User: The target is a thrombospondin-like N-terminal domain-containing protein from Euteleosteomorpha: MIYTVCSQCESILPFSGPSIVNHPSSEPVDVLKVLEFQNYPEGVRKTSGFCTNRRASKPDTAYRVAKQVQFSVPTTQLFPGGVFPEDFSILTTVRPKSGLQSFLLSIYNEQGVQQLGVEVGRSPVFLYEDQTGKPAPEDYPLFSTLNLADGKWHRVAISVEKKTVTIIVDCKKKIAKPLLRSDQASVSTNGITVFGTRILDEEVFQGDIQQLLIVPDAKAAYDYCEHYSPDCDTPHGDSLQAQEPEEEVSQPGRMRRVFNCSST

The starting binder is a nanobody: EVQLVESGGGLVQPGGSLRLSCAASGFTIRKSLLSWVRQAPGKGLEWVSYIFTPIDYTNYADSVKGRFTISRDNSKNTLYLQMNSLRAEDTASYYCARRGEYGGEFDVWGQGTLVTVSS

A model of the two together, with the target as the first chain:
């Protein structure tokens, strides 16, 4: 089903009162930490991560996300200063179930319009729509030569700089596409961020995730494998088949809350 | 056969209150982003409010903040809009609506319920 994004309904100008200096920090926004994955909420359990053998350190760990579980928070919990960066990187280390097609990250504005989406799957789309409705859905960047859901770990970096989006997969495959957004494009922080799906999608992320960062520096994507996810002596390379969580009466973890994160 | 059916509109004086209902059928409202949208006579559509039901996150247009409250009852599969301190400018047909897959256009609409605020 082809969808259309309604741009004429949602135009919100930023506050224009006296300037409070709001320097974008170079600190990464750790989405999984804001969602409190380290506390293993219902549907999230510990598993082996990307690297099974690093020099002088323990093997990586990651989060296994069960089928049909989604997590959401107000976007202000990711950006408490109220500013989503115009240019940025998204950095993720992820092993989707083989054959999966779902959004890993979705951001909705104050009127419920999706402005950002990171898809994992075959031919993933990068959904970006600024405050003026650009790009239109037919112009969303589509990465038709990629398959991120082949059952293997992938280190994926996305750089958004000016009117270009570049995806870098596994420190090697780099693809740049036009991002036909307006000048001074913005993403609103006055809405909802959803992990693992879009609202109303039936396909929900299932698989393993070790890291999901938003960095207010478009250049960070080019250093992902050296700075944020160093190379590994023994990567876990096996295909991941989606595994049904026990629906059964066996003792599931007692994580019972959809997230309303208190600040940490 | 996904449907939304609004009710509760009527004539009210300025400063008065009304509560609108929107009964949903063919889908559950528990995992939805549901909206109220209004259209004043001879005007375009104006978004009023939404609720993201999984966490009860609500947002409002500036024109109605502090006067209108959106809520829901999962057991009745029903969305509500409590409208207080009504003004003549609130006169409109009120629709509940559900956004489609990419959060863009609304794909399910009710038929609307008319609210008239007049002395």
């Amino acid at each position: 089903m082809i969808y259309t994004v309604c741009s004429q309904c949602e135009s919100i100008l930023p506050f224009s009162g006296p300037s409070i200096v709001n320097h974008p920090s170079s600190e990464p926004v750790d989405v999984l930490k804001v969602l409190e994955f380290q506390n293993y909420p219902e549907g999230v359990r510990k598993t082996s991560g990307f690297c099974t053998n690093r020099r002088a350190s323990k093997p990586d760990t990651a989060y296994r996300v069960a089928k049909q579980v989604q997590f959401s928070v107000p976007t202000t919990q990711l950006f408490p200063g109220g500013v989503f960066p115009e240019d940025f990187s998204i950095l993720t280390t992820v092993r989707p179930k083989s054959g999966l097609q779902s959004f890993l990250l979705s951001i909705y504005n104050e009127q419920g319009v999706q402005q950002l989406g990171v898809e994992v799957g075959r031919s993933p789309v990068f959904l970006y729509e600024d405050q003026t409705g650009k790009p239109a859905p037919e112009d969303y960047p589509l990465f038709s030569t990629l398959n991120l859901a082949d059952g293997k770990w992938h280190r994926v970096a996305i750089s958004v700089e000016k009117k270009t989006v570049t995806i870098i997969v596994d420190c090697k495959k780099k693809i740049a596409k036009p991002l036909l957004r307006s000048d001074q494009a913005s993403v609103s922080t006055n809405g909802i961020t959803v992990f693992g799906t879009r609202i109303l999608d039936e396909e929900v992320f299932q698989g393993d995730i070790q890291q999901l960062l938003i960095v207010p520096d478009a250049k960070a994507a080019y250093d992902y494998c050296e700075h944020y996810s160093p190379d590994c002596d023994t990567p876990h390379g096996d295909s991941l088949q989606a595994q049904e969580p026990e629906e059964e009466v066996s003792q599931p973890g007692r994580m019972r809350r959809v997230f309303n994160c208190s600040s940490t | 056969e996904v449907q939304l059916v609004e009710s509760g509109g009527g004539l009210v004086q300025p400063g008065g209150s009304l509560r609108l209902s929107c009964a949903a059928s063919g889908f559950t409202i528990r995992k939805s982003l549901l909206s109220w949208v209004r259209q004043a006579p001879g005007k375009g559509l104006e978004w009023v409010s939404y609720i993201f039901t999984p966490i009860d996150y609500t947002n409002y247009a500036d024109s109605v903040k502090g006067r209108f409250t959106i809520s829901r009852d999962n057991s009745k599969n029903t969305l509500y809009l409590q409208m207080n301190s009504l003004r003549a400018e609130d006169t409109a047909s009120y629709y509940c609506a559900r956004r489609g897959e990419y959060g863009g256009e609304f794909d399910v609409w009710g038929q609307g319920t008319l609210v008239t605020v007049s002395s």

Where do they meet?

Advisor: The nanobody's three CDR loops reach two target loops, Asn109 to Gln114 and Arg198 to Glu202, and nearby strands carrying Ser72, Ile192 and Val194. Numbering runs sequentially along each chain, not by an antibody scheme. All structures and binding effects here are computed, not measured.

User: In the first round, suppose R99I is introduced. The binder's Arg99, in CDR3, hydrogen-bonds to the backbone of target Gln111 and rests against Gly112. What happens to binding?

Advisor: It is predicted to weaken sharply, and the starting design stays. No reliable bound arrangement emerges, perhaps because isoleucine's side chain cannot donate that hydrogen bond.

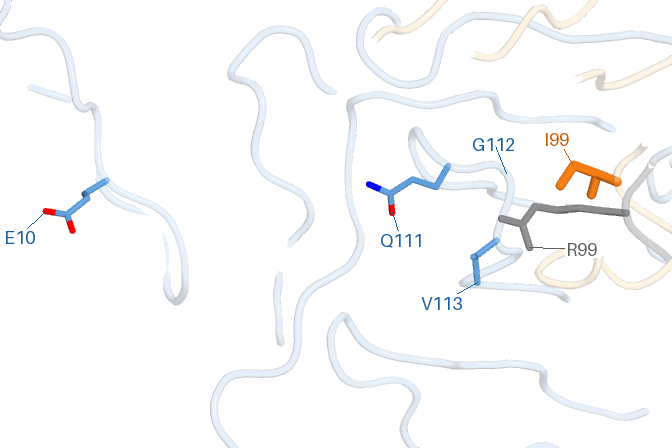
R99I near target Gln111, Gly112 and Val113, with the old side chain gray, the new one orange and target residues blue. Only one of the repeated predictions is pictured each time, with dashes for its possible hydrogen bonds; the description keeps to bonds found in a majority of the models.

User: Pro54, in CDR2, only grazes target Gln70. True or false: P54S makes a weaker binder.

Advisor: False, predicted binding strengthens, making this the best design so far. Ser54 still just brushes Gln70, but the pose shifts. Binder Lys31 gains hydrogen bonds to the backbone of target Leu200 and Glu202, and binder Leu33 reaches Tyr108, while Phe52 and Ile55 lose some packing. Removing the rigid proline may let the binder settle differently.

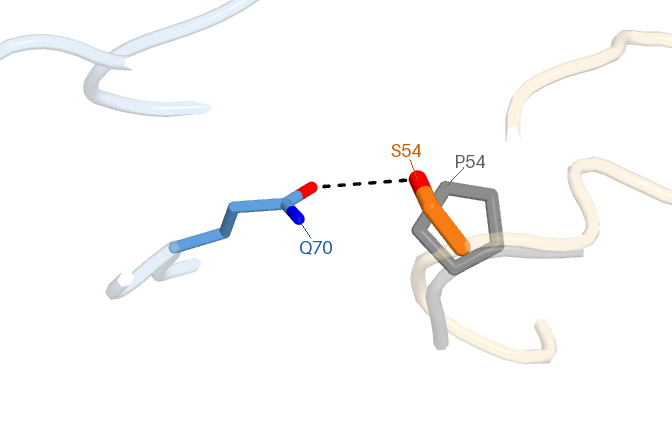
P54S beside target Gln70, with the old binder laid onto the new pose.

User: Leu33, in CDR1, now nestles against target Tyr108, Gly112 and Ile199. Would L33Y tighten or loosen the grip?

Advisor: Loosen it greatly, by prediction, so Leu33 stays. The complex has no dependable pose. Tyrosine's ring is probably too bulky for the space between the two target loops.

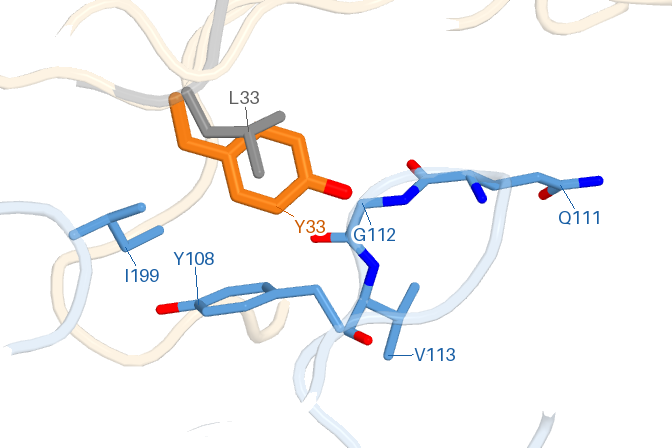
L33Y near target Tyr108, Gly112 and Ile199, with the variant laid onto the earlier pose.

User: Tyr57, in CDR2, lies against target Ile192. Would Y57I hurt how the binder sticks?

Advisor: Yes, it's predicted to hurt badly, and it is dropped. No convincing placement is found. Isoleucine is hydrophobic too, but may lack the reach and flat face that the ring offers Ile192.

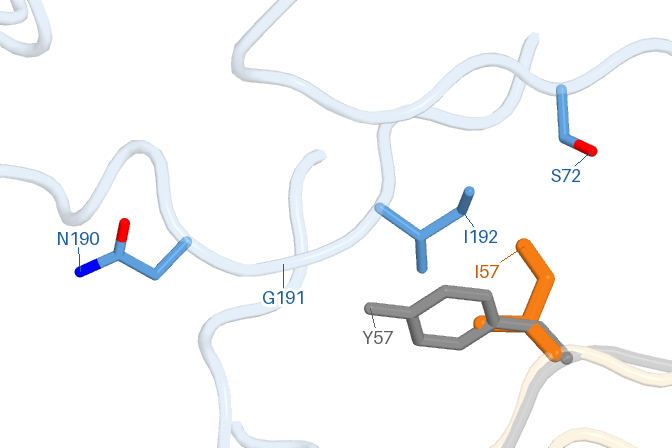
Y57I near target Gly191 and Ile192, with the variant laid onto the earlier pose.

User: Suppose G100E goes into CDR3, where the glycine lightly touches target Ile199 and Leu200. What happens?

Advisor: Binding probably becomes far weaker, so glycine remains. The pose turns uncertain. A long, charged side chain may fit poorly beside those two hydrophobic residues.

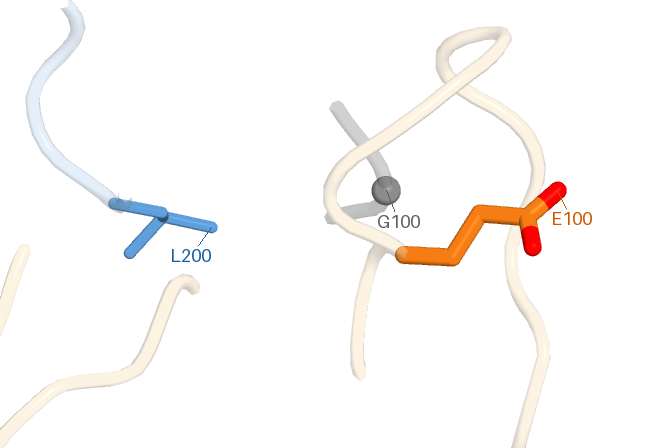
G100E beside target Leu200.

User: Phe52, in CDR2, contacts target Tyr108, Val194 and Ile199. True or false: F52L weakens binding.

Advisor: True, it is modelled as much weaker, and Phe52 is kept. Of those partners, leucine retains only Ile199. Binder Lys31 trades its backbone bond with Leu200 for a bond to Asp201's backbone, and Leu33 and Ile55 lose packing. The ring seems necessary to span this hydrophobic patch.

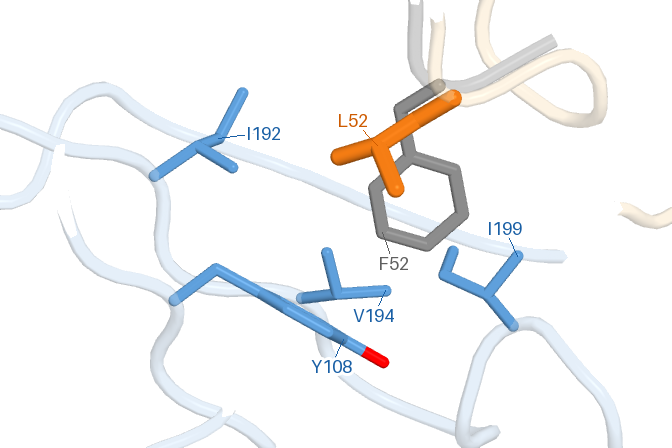
F52L among target Tyr108, Ile192, Val194 and Ile199.

User: Back to Leu33, against target Tyr108, Gly112 and Ile199. Would L33W tighten or loosen the grip?

Advisor: It should loosen it drastically, so the substitution is discarded. As with tyrosine, no trustworthy pose appears, which again suggests limited room.

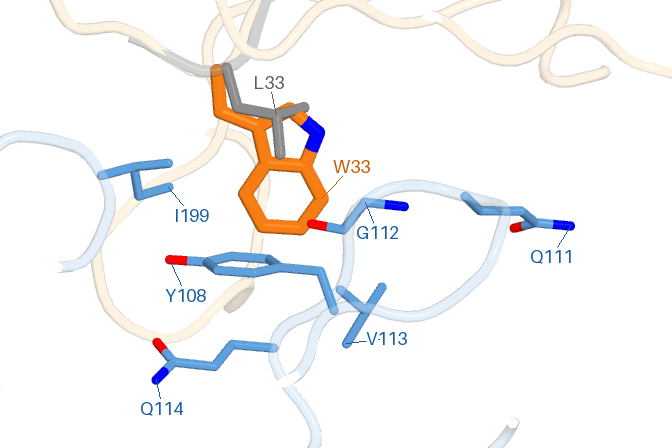
L33W near target Tyr108, Gly112 and Ile199, with the variant laid onto the earlier pose.

User: Glu101, in CDR3, leans on target Arg198 and Leu200. It makes a salt bridge and a backbone hydrogen bond with Arg198, but sits near the like-charged Asp201. Would E101K hurt?

Advisor: No, it should help, and it joins P54S in the best design so far. Lys101 keeps the packing and forms a salt bridge with Asp201, though it loses both bonds to Arg198 and now faces its positive charge. Pairing with Asp201 apparently suits this position better.

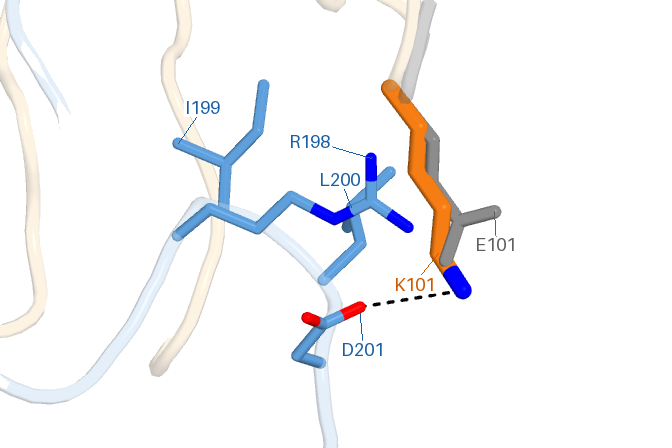
E101K near target Arg198, Leu200 and Asp201.

User: Suppose the next round brings G100A. Gly100 now just skims target Ile199. What happens?

Advisor: Probably little change, so the best design so far stands. Alanine touches Ile199 just as faintly. A methyl group seems tolerable where glutamate is not.

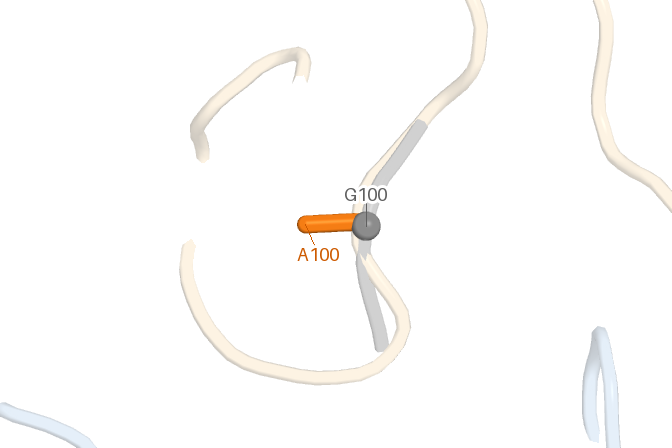
G100A with the old binder laid onto the new pose and no target residue close enough to draw.

User: Now Y50F, F52D, Y57I and G100E come together. Tyr50, in CDR2, hydrogen-bonds to target Asn109's backbone and lies along Glu110 to Gly112. Phe52 covers Tyr108, Val194 and Ile199, Tyr57 meets Ile192, and Gly100 skims Ile199. True or false: this set weakens binding.

Advisor: True, the predicted loss is large, and none is adopted. There is no credible pose. Y57I and G100E each have that effect alone, so this round cannot tell us what the other two do.

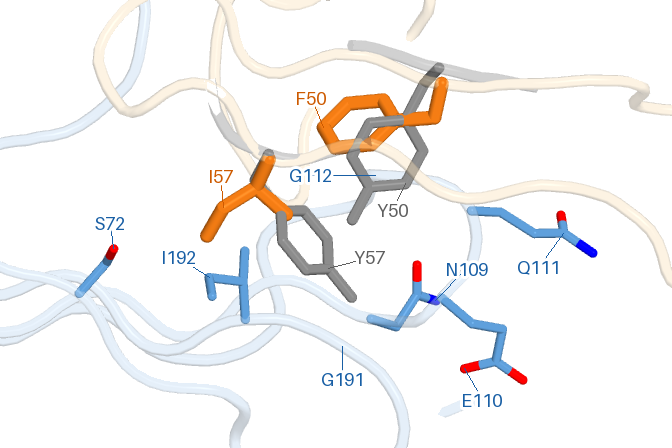
Y50F and Y57I near target Asn109 to Gly112 and Ile192, with the variant laid onto the earlier pose.

User: Consider T53V, G100A, Y102E and G104S. Thr53, in CDR2, has no steady contact, and Gly100 skims target Ile199. In CDR3, Tyr102 touches Leu127, Pro137 and Tyr140 and both touches and hydrogen-bonds to Arg198, while Gly104's backbone bonds to Glu129. Would the set tighten or loosen the grip?

Advisor: Tighten it, the prediction says, and all four enter the best design so far. Glu102 gives up Leu127, keeps the other packing and forms a salt bridge with Arg198. Ser104 loses the Glu129 bond but rests on Val113. Val53 and Ala100 add no contacts, while binder Lys31 gains a bond to Asp201's backbone. The salt bridge may contribute, but no single substitution can take the credit.

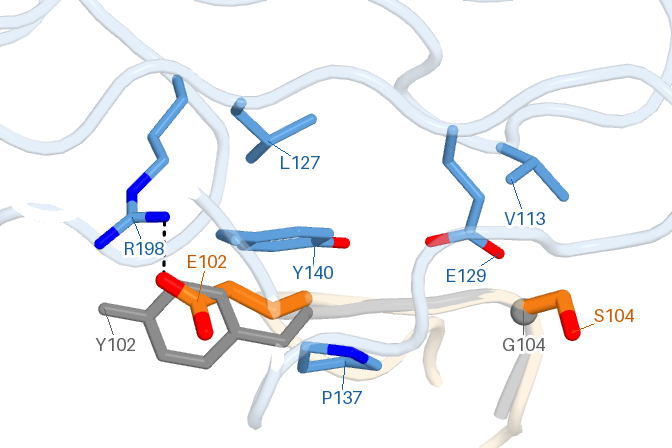
Y102E and G104S near target Val113, Pro137, Tyr140 and Arg198, with the old binder laid onto the new pose.

User: Leu33 still sits against target Tyr108, Gly112 and Ile199. Would L33R hurt?

Advisor: Yes, it's expected to hurt severely, so leucine stays. Arg33 bonds to Gly112's backbone and touches Ile199 and Leu200, but leaves Tyr108. The pose shifts, and despite some new packing, binder Lys31 loses its bonds to Leu200 and Asp201, and Phe52 loses Val194. Like the large rings, arginine probably doesn't fit a spot suited to a compact hydrophobic residue.

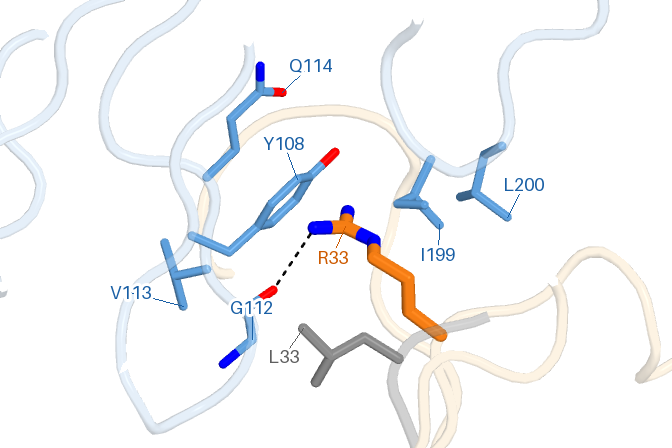
L33R among target Tyr108, Gly112, Ile199 and Leu200.

User: Suppose D56Y is made in CDR2, where Asp56 has no lasting contact with the target. What happens?

Advisor: Computed binding falls steeply, and Asp56 is retained. Tyrosine makes no lasting contact either, so the contacts don't explain this result.

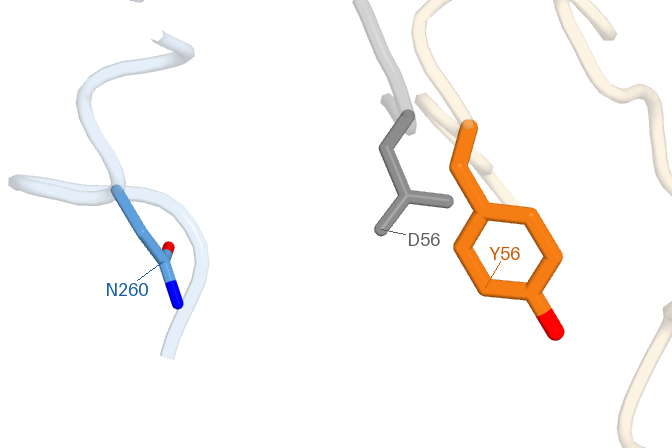
D56Y with target Asn260.

User: Tyr50 bonds to target Asn109's backbone and lies along Glu110 to Gly112. True or false: Y50F alone weakens binding.

Advisor: True, it is predicted to be weaker, so Tyr50 stays. Phenylalanine keeps the packing but lacks the hydroxyl for the Asn109 bond. The pose shifts, creating some contacts but breaking binder Lys31's bonds to Leu200 and Asp201 and Leu33's contact with Tyr108. The hydroxyl likely helps hold the binder in register.

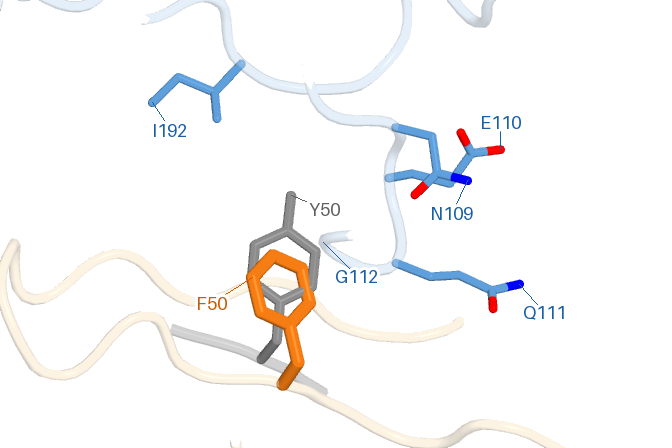
Y50F beside target Asn109, Glu110, Gln111 and Gly112.

User: Take S32K, L33K, F52W and G103K. Ser32, in CDR1, brushes target Ile199 and Leu200. Leu33 and Phe52 share Tyr108 and Ile199, also touching Gly112 and Val194 respectively. Gly103, in CDR3, bonds through its backbone to Tyr140. Tighter or looser?

Advisor: Far looser, by prediction, and the set is dropped. No pose can be trusted. Added charge and bulk may disrupt the hydrophobic center, but the individual effects cannot be separated.

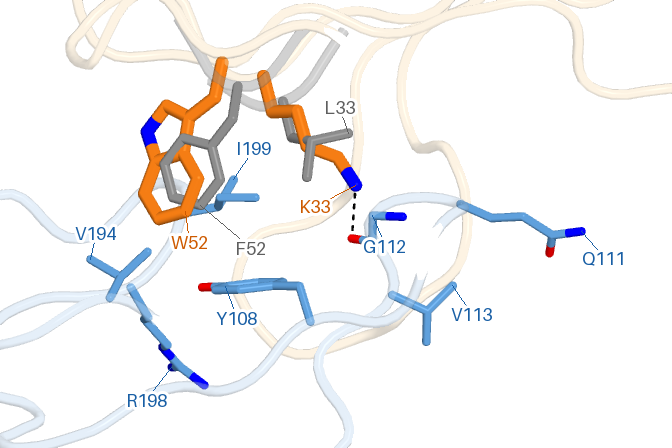
F52W and L33K near target Tyr108, Gly112, Val194 and Ile199.

User: Arg99 now bonds to the backbone of target Gln111 and Gly112 and presses on Gly112 and Ile199. Would R99N hurt?

Advisor: Yes, it's predicted to hurt, and arginine is kept. Asn99 holds only the bond to Gly112. Taken with R99I, this suggests the position needs both hydrogen-bond donors and length.

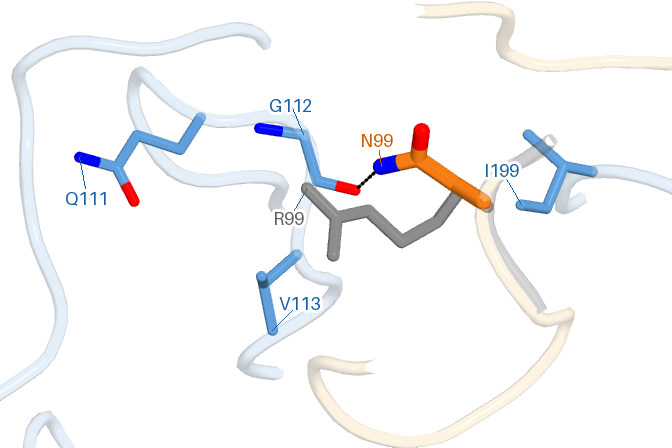
R99N near target Gln111, Gly112 and Ile199.

User: Which design is best overall?

Advisor: The one carrying T53V, P54S, G100A, E101K, Y102E and G104S. It has a confidently modelled interface, in which binder Ser54 now hydrogen-bonds to target Gln70, and is predicted to bind far better than the start.

Its sequence is: EVQLVESGGGLVQPGGSLRLSCAASGFTIRKSLLSWVRQAPGKGLEWVSYIFVSIDYTNYADSVKGRFTISRDNSKNTLYLQMNSLRAEDTASYYCARRAKEGSEFDVWGQGTLVTVSS

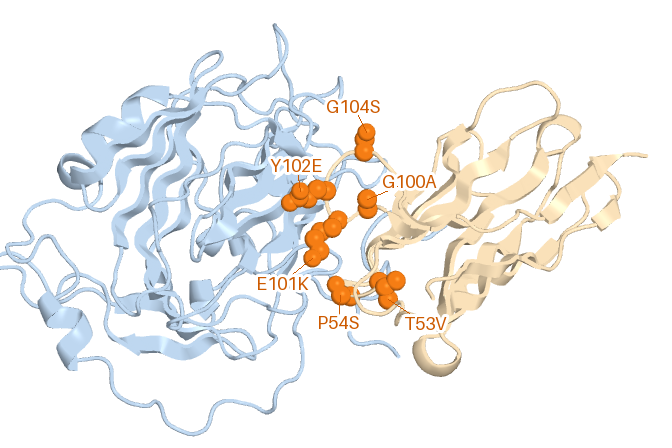
The whole final complex, with the target pale blue, the binder pale orange and side chains that differ from the start as orange spheres.

User: So what does this target want from a binder?

Advisor: The predictions favor a closely fitted hydrophobic center, with the binder's compact Leu33 and aromatic Phe52 covering target Tyr108, Val194 and Ile199, and Tyr57's ring on Ile192. They favor side chains that hydrogen-bond to the backbone of the target's Asn109 to Gly112 stretch, notably Tyr50 with its hydroxyl and the long Arg99.

Around that center, they favor serine over proline at binder position 54, apparently for a pose in which Lys31 bonds to target Leu200, and lysine at 101 facing target Asp201. Glutamate at 102 pairs with target Arg198, though its benefit is seen only alongside other substitutions.

They argue against large rings or arginine at binder position 33, aliphatic replacements at 52 and 57, and shorter side chains at 99. Position 100 is best kept small, and tyrosine at 56 is best avoided even though that position makes no steady contact.